Antibody edits against a bacterial acylphosphatase

A tryptophan on a helix is the landmark of this site on bacterial acylphosphatase, which also spans neighbouring strands. All structures and binding effects here are a computer model's educated guesses, not measurements.

The target: MTTAIHCLVRGQVQGVGYRAWCQGEAVTRGLSGWVRNRQSGDVETVLAGPSDIVNEMLAALWSGPAGASVSAVEGTPTEERPRGDFHVRPTV

The starting antibody Fv: VH: QVQLVQSGAEVKKPGASVKVSCKASGYTFTSYMMHWVRQAPGQGLEWMGRIIPKSGNTKYAPRLQDRVTMTRDTSTSTVYMELSSLRSEDTAVYYCARQLYEGIDYWGQGTTVTVSS VL: DVVMTQSPLSLPVTLGQPASISCKSSQSLSYMNGSASLNWFQQRPGQSPRRLIYWGSYRDSGVPDRFSGSGSGTDFTLKISRVEAEDVGVYYCMQNSRLPFTFGQGTRLEIK

Co-folded model of the target and the binder:
């Protein structure tokens, strides 16, 4: 079963290598999607793939890379259907 | 079907420690975060902490963090919660609870821990 | 921490009548798409909690349609359109937006 989840990650999550870490973890798991910073200070990501693997990645987001301090991970289903690779997108 | 089966009731004296187990089945153990929540008699629910089974990473409630330890064994799909320096106010039912992206969706049956002098 | 406040804390209801439980959060729980990081649980006497509602208004599998959740922002409501004897228990709201996850104090529903 596959799913696509849109997430906001809150906390001390920018300037700590979060996006590069997120991309590496997603690629290792074979997930499609993207990650970016938001001007709010949040990290935004879309994760697409098998539901168990997406849930595993969501659990990883709560931990983040060393130096991150994650206070929230908020996710909802999305109609976005990313394909192929996992990309870092520009800050918005 | 998802099941979370917890170890049996414990009676402890003040100052002792207790270790409660929660064995998961019916799903991929390492893909879902596990929480511990307790409920003192006649009281509401108190979040104690959570563990990420894949990595073993933990986060604990600040008022318990000096006394609580959560671990897991991925080969047996089991999460453990250990609470030390027990006091009478630690008398409660202790629950493990699974999380997915929509929140906590399944609870264990609960483990009664009674701390009496 | 996000503080969750339920009212009433005690709710005696005549069998077959509606019941309504309020939950207020100290911070908005609404997501960009209108859903909310808000769950409702039922705890029958002597049992572990059971999920009723997630994302503020989505009924879990096997939950009777007399249960409904509504609200947004900081104000949420659980309604039972017709209380049955099996509905006796304590109802909790919980936010799952931020750690620590926090619960309302519980609303004890009883048949009067």
């Amino acid at each position: 079963m596959t799913t696509a989840i849109h997430c906001l990650v809150r906390g001390q999550v920018q300037g700590v290598g979060y996006r590069a870490w997120c991309q590496g973890e997603a690629v290792t798991r074979g997930l499609s999607g993207w990650v970016r910073n938001r001007q709010s200070g949040d990290v935004e990501t879309v994760l697409a793939g098998p539901s168990d693997i997406v849930n595993e990645m969501l659990a990883a987001l709560w931990s983040g890379p060393a130096g991150a301090s994650v206070s929230a991970v908020e996710g909802t289903p999305t109609e976005e259907r990313p394909r192929g690779d996992f990309h870092v997108r520009p800050t918005v | 079907q998802v099941q979370l089966v917890q170890s049996g009731a414990e009676v402890k004296k003040p100052g002792a420690s207790v270790k409660v187990s929660c064995k998961a089945s019916g799903y991929t153990f390492t893909s879902y975060m596990m929480h511990w929540v307790r409920q003192a008699p006649g009281q509401g629910l108190e979040w104690m902490g959570r563990i990420i089974p894949k990595s073993g990473n933990t986060k604990y409630a600040p008022r318990l963090q000096d006394r609580v330890t959560m671990t897991r064994d991925t080969s047996t799909s089991t999460v453990y919660m250990e609470l030390s320096s027990l006091r009478s106010e630690d008398t409660a039912v202790y629950y493990c609870a699974r999380q997915l992206y929509e929140g906590i969706d399944y609870w264990g049956q609960g483990t009664t821990v009674t701390v009496s002098s | 921490d996000v503080v969750m406040t339920q009212s009433p804390l005690s709710l005696p209801v005549t069998l077959g009548q509606p019941a309504s439980i309020s939950c207020k959060s100290s911070q908005s729980l609404s997501y960009m798409n209108g859903s909310a990081s808000l769950n409702w649980f039922q705890q029958r006497p002597g049992q572990s909690p059971r999920r009723l509602i997630y994302w503020g208004s989505y009924r879990d599998s096997g939950v009777p349609d007399r249960f409904s959740g509504s609200g947004s922002g900081t104000d949420f409501t659980l309604k039972i359109s017709r209380v049955e004897a099996e509905d006796v228990g304590v109802y909790y709201c919980m936010q799952n937006s931020r750690l620590p996850f926090t619960f309302g104090q519980g609303t004890r529903l009883e048949i009067k």

Numbering runs sequentially along each chain. Antibody residues are marked heavy-chain or light-chain; all others, including that tryptophan, Trp62, are the target's. Each round edits the current lead, the best design so far.

Round 1. Problem: Light-chain Met32, in CDR-L1, rests against His6. Would M32L raise or lower binding relative to the starting design? Solution: Neither; predicted binding is about the same, so methionine stays. Leucine touches Leu8 instead, and light-chain Tyr31 loses its hydrogen bond to the Glu74 backbone. One hydrophobic side chain apparently serves as well as the other.

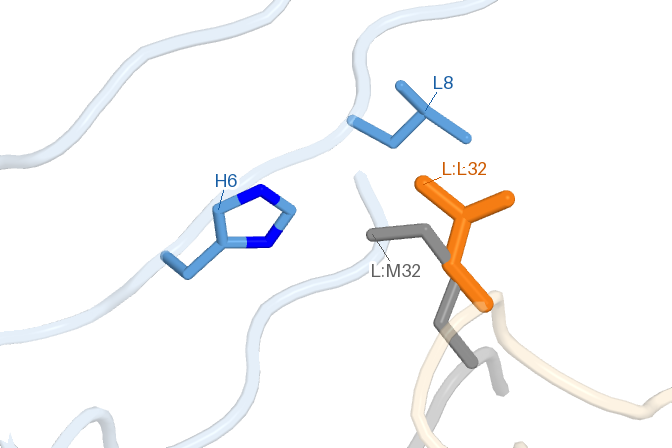
Light-chain M32L beside His6 and Leu8, with the old side chain gray, the new one orange and target residues blue. These views use one predicted model apiece and draw its polar contacts as dashes; the text follows the consensus of the predictions, so the two can differ.

Round 2. Problem: Heavy-chain Leu100, in CDR-H3, only grazes Asn55. How would you characterise the effect of L100N? Solution: Highly favourable: predicted binding improves greatly, and this becomes the current lead. Asparagine merely brushes Asn55 and Leu58. Elsewhere, light-chain Tyr31 gains a hydrogen bond to the Cys7 backbone, and heavy-chain Lys54 no longer lies near the similarly charged Arg29. Local contacts do not explain so large a gain; perhaps leucine suits this loop poorly.

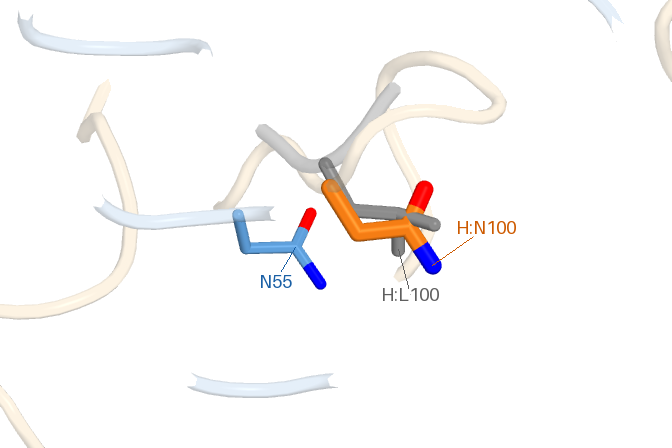
Heavy-chain L100N beside target Asn55.

Round 3. Problem: Light-chain Ser37, in CDR-L1, hydrogen-bonds to Glu74. Does S37F compromise binding? Solution: It doesn't; it strengthens modelled binding and is carried forward. Phenylalanine lies across Glu74, Gly75 and Thr76. Covering this strand probably outweighs losing both the serine's hydrogen bond and that between light-chain Trp55 and the Gly75 backbone.

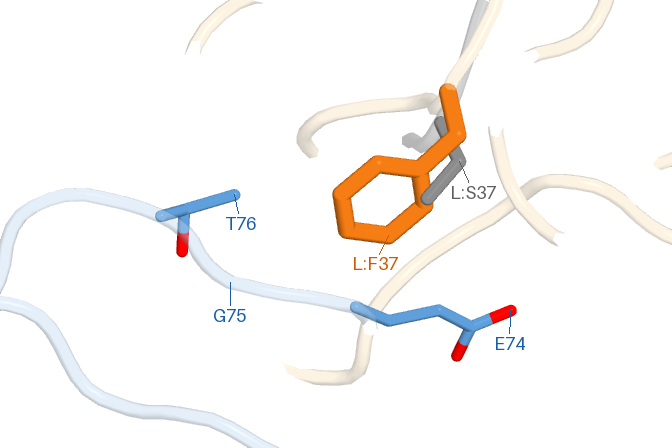
Light-chain S37F with target Glu74, Gly75 and Thr76.

Round 4. Problem: Heavy-chain Ser31, in CDR-H1, touches Asp52 and hydrogen-bonds to the backbones of Asp52 and Glu56. What does S31D do to recognition? Solution: Recognition is predicted to suffer, so serine stays. Aspartate touches Glu56 and sits near Asp52, which loses its hydrogen bond from heavy-chain Thr28 and its packing with heavy-chain Tyr32. Repulsion from this acidic stretch of helix is the likely cause.

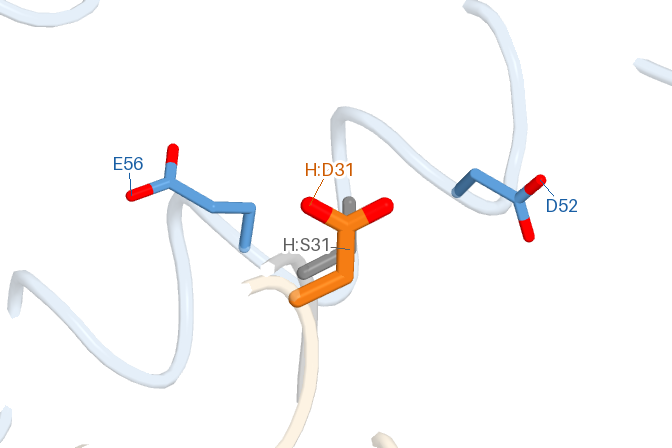
Heavy-chain S31D with target Asp52 and Glu56.

Round 5. Problem: Heavy-chain Arg50, in CDR-H2, scarcely reaches Trp62 and Ser63. Would R50E be preferred over the current lead? Solution: No; neither is expected to bind better, and arginine remains. Glutamate just skims Trp62, while heavy-chain Lys59 gains contact with Trp62 and heavy-chain Ile52 loses contact with Ser63. Charge seems to matter little at so marginal a contact.

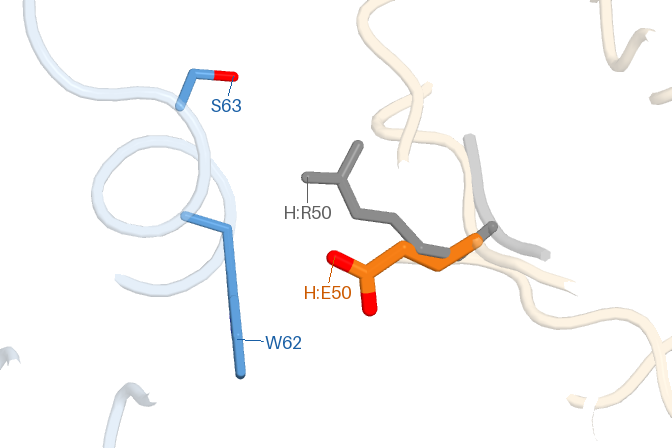
Heavy-chain R50E with target Trp62 and Ser63.

Round 6. Problem: Light-chain Ser97, in CDR-L3, sits against Glu74 and hydrogen-bonds to it. Should S97Y bind worse than the current lead? Solution: Yes, far worse in the prediction, and the edit is dropped. Tyrosine keeps those contacts, but light-chain Tyr31 and light-chain Leu99 lose their hydrogen bonds to the backbones of Leu8 and Ser71, respectively. The bulky ring probably pushes the loops out of position against the strands.

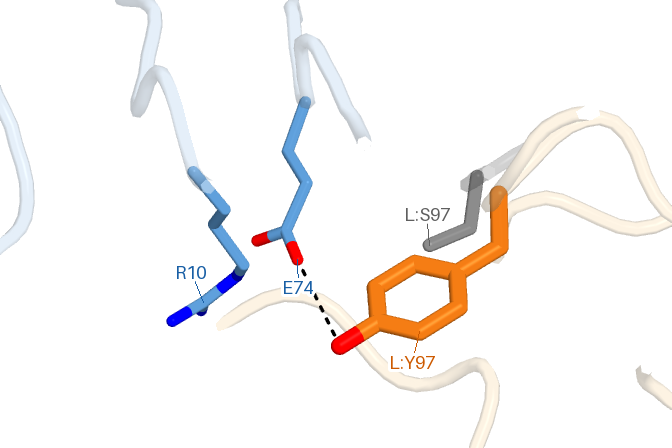
Light-chain S97Y with target Arg10 and Glu74.

Round 7. Problem: Heavy-chain Asn100 lightly brushes Asn55 and Leu58. Would N100T raise or lower binding? Solution: Neither; computed binding is essentially unchanged, and asparagine stays. Threonine makes the same faint contacts, though heavy-chain Asn57 stops packing against Ser63. Another compact polar residue apparently suffices.

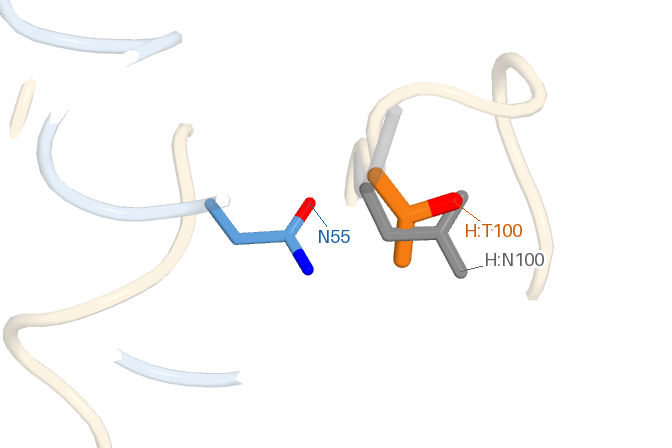
Heavy-chain N100T beside target Asn55.

Round 8. Problem: Light-chain Ser35, in CDR-L1, hardly reaches Thr76. How would you describe the effect of S35Y? Solution: Favourable: predicted binding improves, and the edit joins the current lead. Tyrosine settles against Thr76 and Pro77. Aromatic rings pack well with proline, and the longer side chain likely fills a gap that serine leaves open.

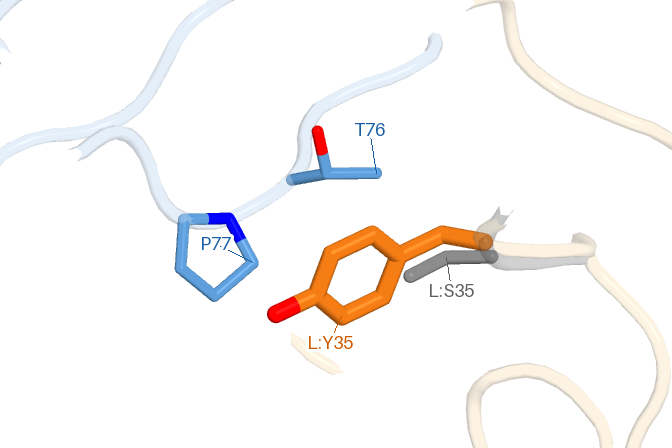
Light-chain S35Y with target Thr76 and Pro77.

Round 9. Problem: Light-chain Phe37 covers Glu74, Gly75 and Thr76. Does F37P compromise binding? Solution: Yes, modelled binding weakens, so phenylalanine is retained. Proline makes no lasting contact with the target, light-chain Tyr31 loses its hydrogen bonds to His6, and heavy-chain Tyr101 leaves Thr3. Removing the aromatic surface probably accounts for the loss, and proline may also distort the backbone.

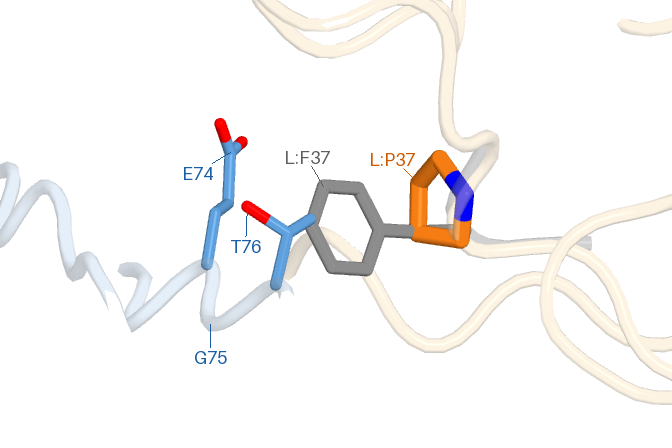
Light-chain F37P with target Glu74, Gly75 and Thr76.

Round 10. Problem: Heavy-chain Met34, in CDR-H1, has no consistent contact with the target. How does M34I affect recognition? Solution: Predicted recognition looks essentially the same, and methionine stays. Isoleucine is equally uninvolved, although heavy-chain Asn57 loses its hydrogen bond to Ser63. A conservative swap outside the contact surface presumably disturbs little.

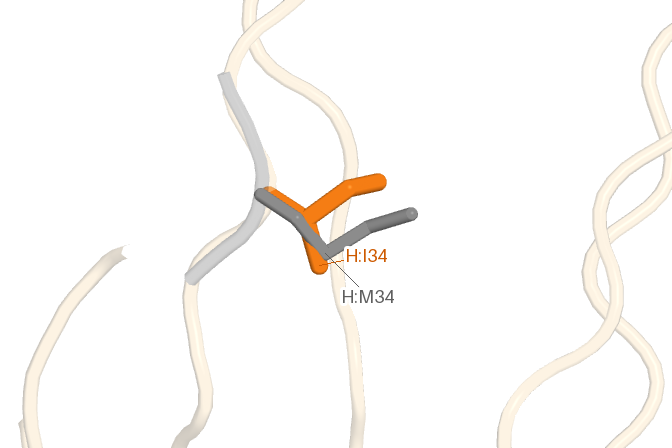
Heavy-chain M34I, with no target residue near enough to draw.

Round 11. Problem: Heavy-chain Tyr101, in CDR-H3, lies against Thr3, Ile5 and Asn55, and its backbone hydrogen-bonds to Asn55. Would Y101M be preferred for engaging the target? Solution: No; the two are predicted to bind about equally, so tyrosine remains. Methionine gives up packing with Asn55 but keeps Thr3, Ile5 and the backbone bond. Hydrophobic reach and backbone placement appear to matter more than the ring.

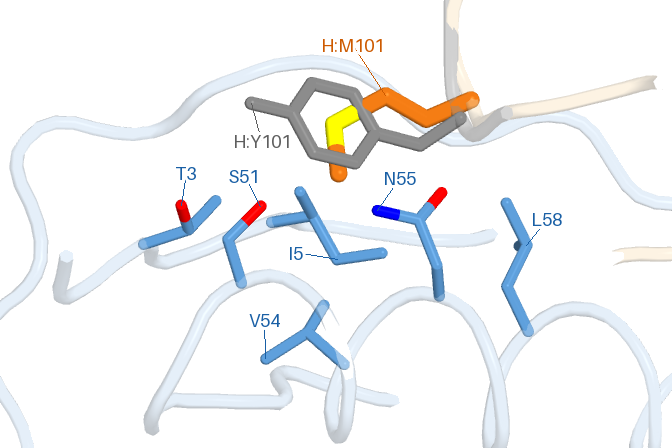
Heavy-chain Y101M among target Thr3, Ile5, Ser51, Val54, Asn55 and Leu58.

Round 12. Problem: In the current lead, heavy-chain Asn100 only skims Asn55. Should N100L bind worse? Solution: Yes, it is expected to bind worse, and asparagine is kept. Leucine also just skims Asn55; heavy-chain Tyr101 loses Thr3, while heavy-chain Ser31 gains a hydrogen bond to the Asp52 backbone. Direct contacts again explain little, but as in round 2, the larger, nonpolar leucine seems ill suited here.

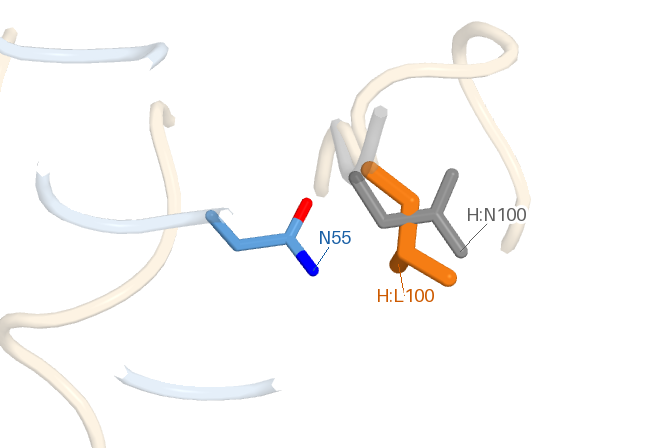
Heavy-chain N100L beside target Asn55.

Round 13. Problem: Light-chain Arg98, in CDR-L3, leans on Ala72, close to the positive charge of Arg10. Would R98D raise or lower binding? Solution: Lower it sharply, according to the prediction, so arginine stays. Aspartate forms a salt bridge with Arg10, and the backbone of light-chain Ser97 also bonds to Arg10. Yet the Ala72 contact disappears, light-chain Tyr31 loses its packing with His6 and its bond to the Leu8 backbone, and light-chain Met32 leaves Leu8. The new charge pair apparently cannot repay the loosening of CDR-L1.

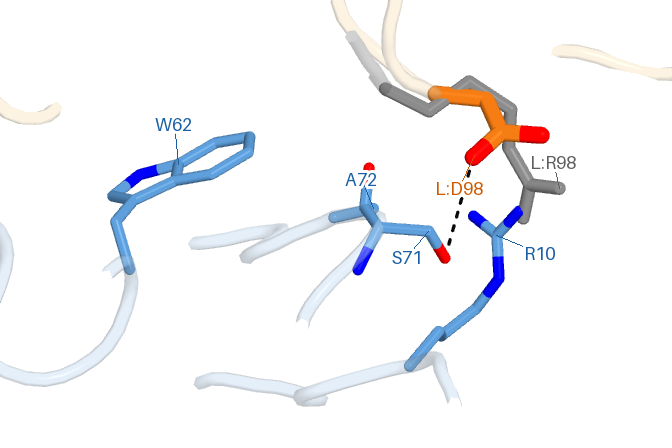
Light-chain R98D with target Arg10, Trp62, Ser71 and Ala72.

Round 14. Problem: Heavy-chain Asn100 has only its glancing contact with Asn55. How would you characterise N100S? Solution: Neutral: computed binding is about the same, and the edit is not adopted. Serine grazes Asn55 and Leu58, suggesting that the position does not need asparagine's amide.

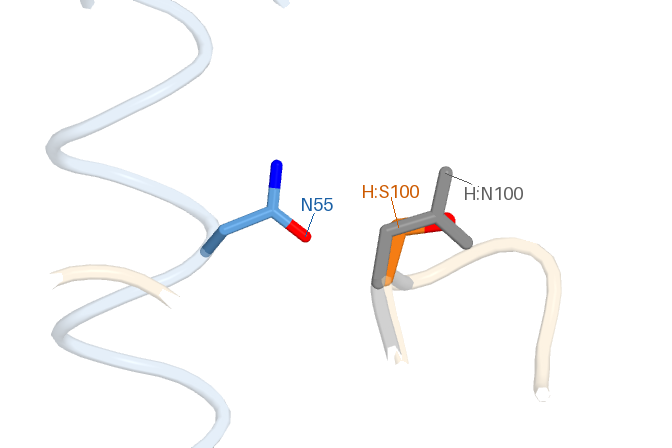
Heavy-chain N100S beside target Asn55.

Round 15. Problem: Heavy-chain Asn100 still just reaches Asn55. With light-chain Tyr35 now present, does N100T compromise binding? Solution: No, predicted binding is intact but no better, so asparagine remains. Threonine brushes Asn55 and Leu58, as in round 7. Small polar residues seem interchangeable here.

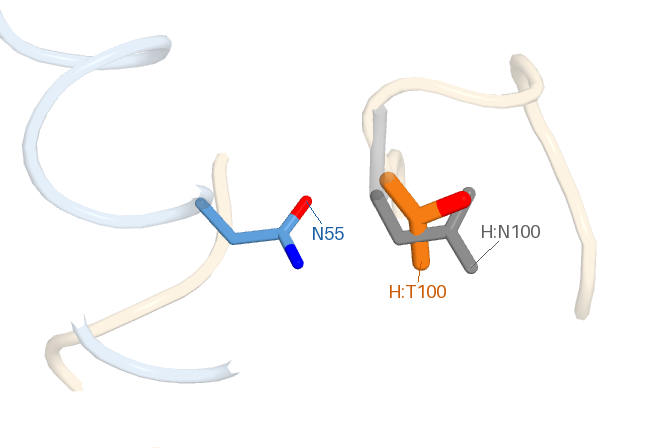
Heavy-chain N100T next to target Asn55.

The best design overall combines heavy-chain L100N with light-chain S35Y/S37F. It is predicted to bind far better than the start, with a confidently modelled interface.

Its sequence: VH: QVQLVQSGAEVKKPGASVKVSCKASGYTFTSYMMHWVRQAPGQGLEWMGRIIPKSGNTKYAPRLQDRVTMTRDTSTSTVYMELSSLRSEDTAVYYCARQNYEGIDYWGQGTTVTVSS VL: DVVMTQSPLSLPVTLGQPASISCKSSQSLSYMNGYAFLNWFQQRPGQSPRRLIYWGSYRDSGVPDRFSGSGSGTDFTLKISRVEAEDVGVYYCMQNSRLPFTFGQGTRLEIK

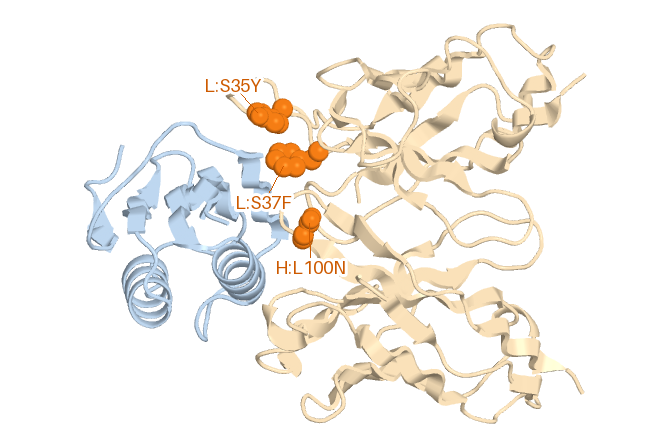
The whole final complex, with the target pale blue, the antibody pale orange and side chains that differ from the start as orange spheres.

What does this target want from a binder? Along its strands, the predictions favour aromatic rings at light-chain positions 35 and 37, covering Glu74 through Pro77. Light-chain Tyr31 packs and hydrogen-bonds around His6, Leu8 and Glu74. Small serine is favoured at light-chain 97, and arginine over aspartate at light-chain 98, despite nearby Arg10.

On the helical side, the models surround Trp62 with hydrophobic heavy-chain Met33, light-chain Leu99 and light-chain Phe101. Asp52 takes hydrogen bonds from heavy-chain Thr28 and heavy-chain Tyr32, and Glu56 pairs with heavy-chain Lys54, though no round edits these positions. Heavy-chain 101 accepts tyrosine or methionine against Thr3 and Ile5, while heavy-chain 100 does best with a small polar side chain.

The predictions disfavour leucine at heavy-chain 100, aspartate at heavy-chain 31 and proline at light-chain 37, and most strongly tyrosine at light-chain 97 and aspartate at light-chain 98.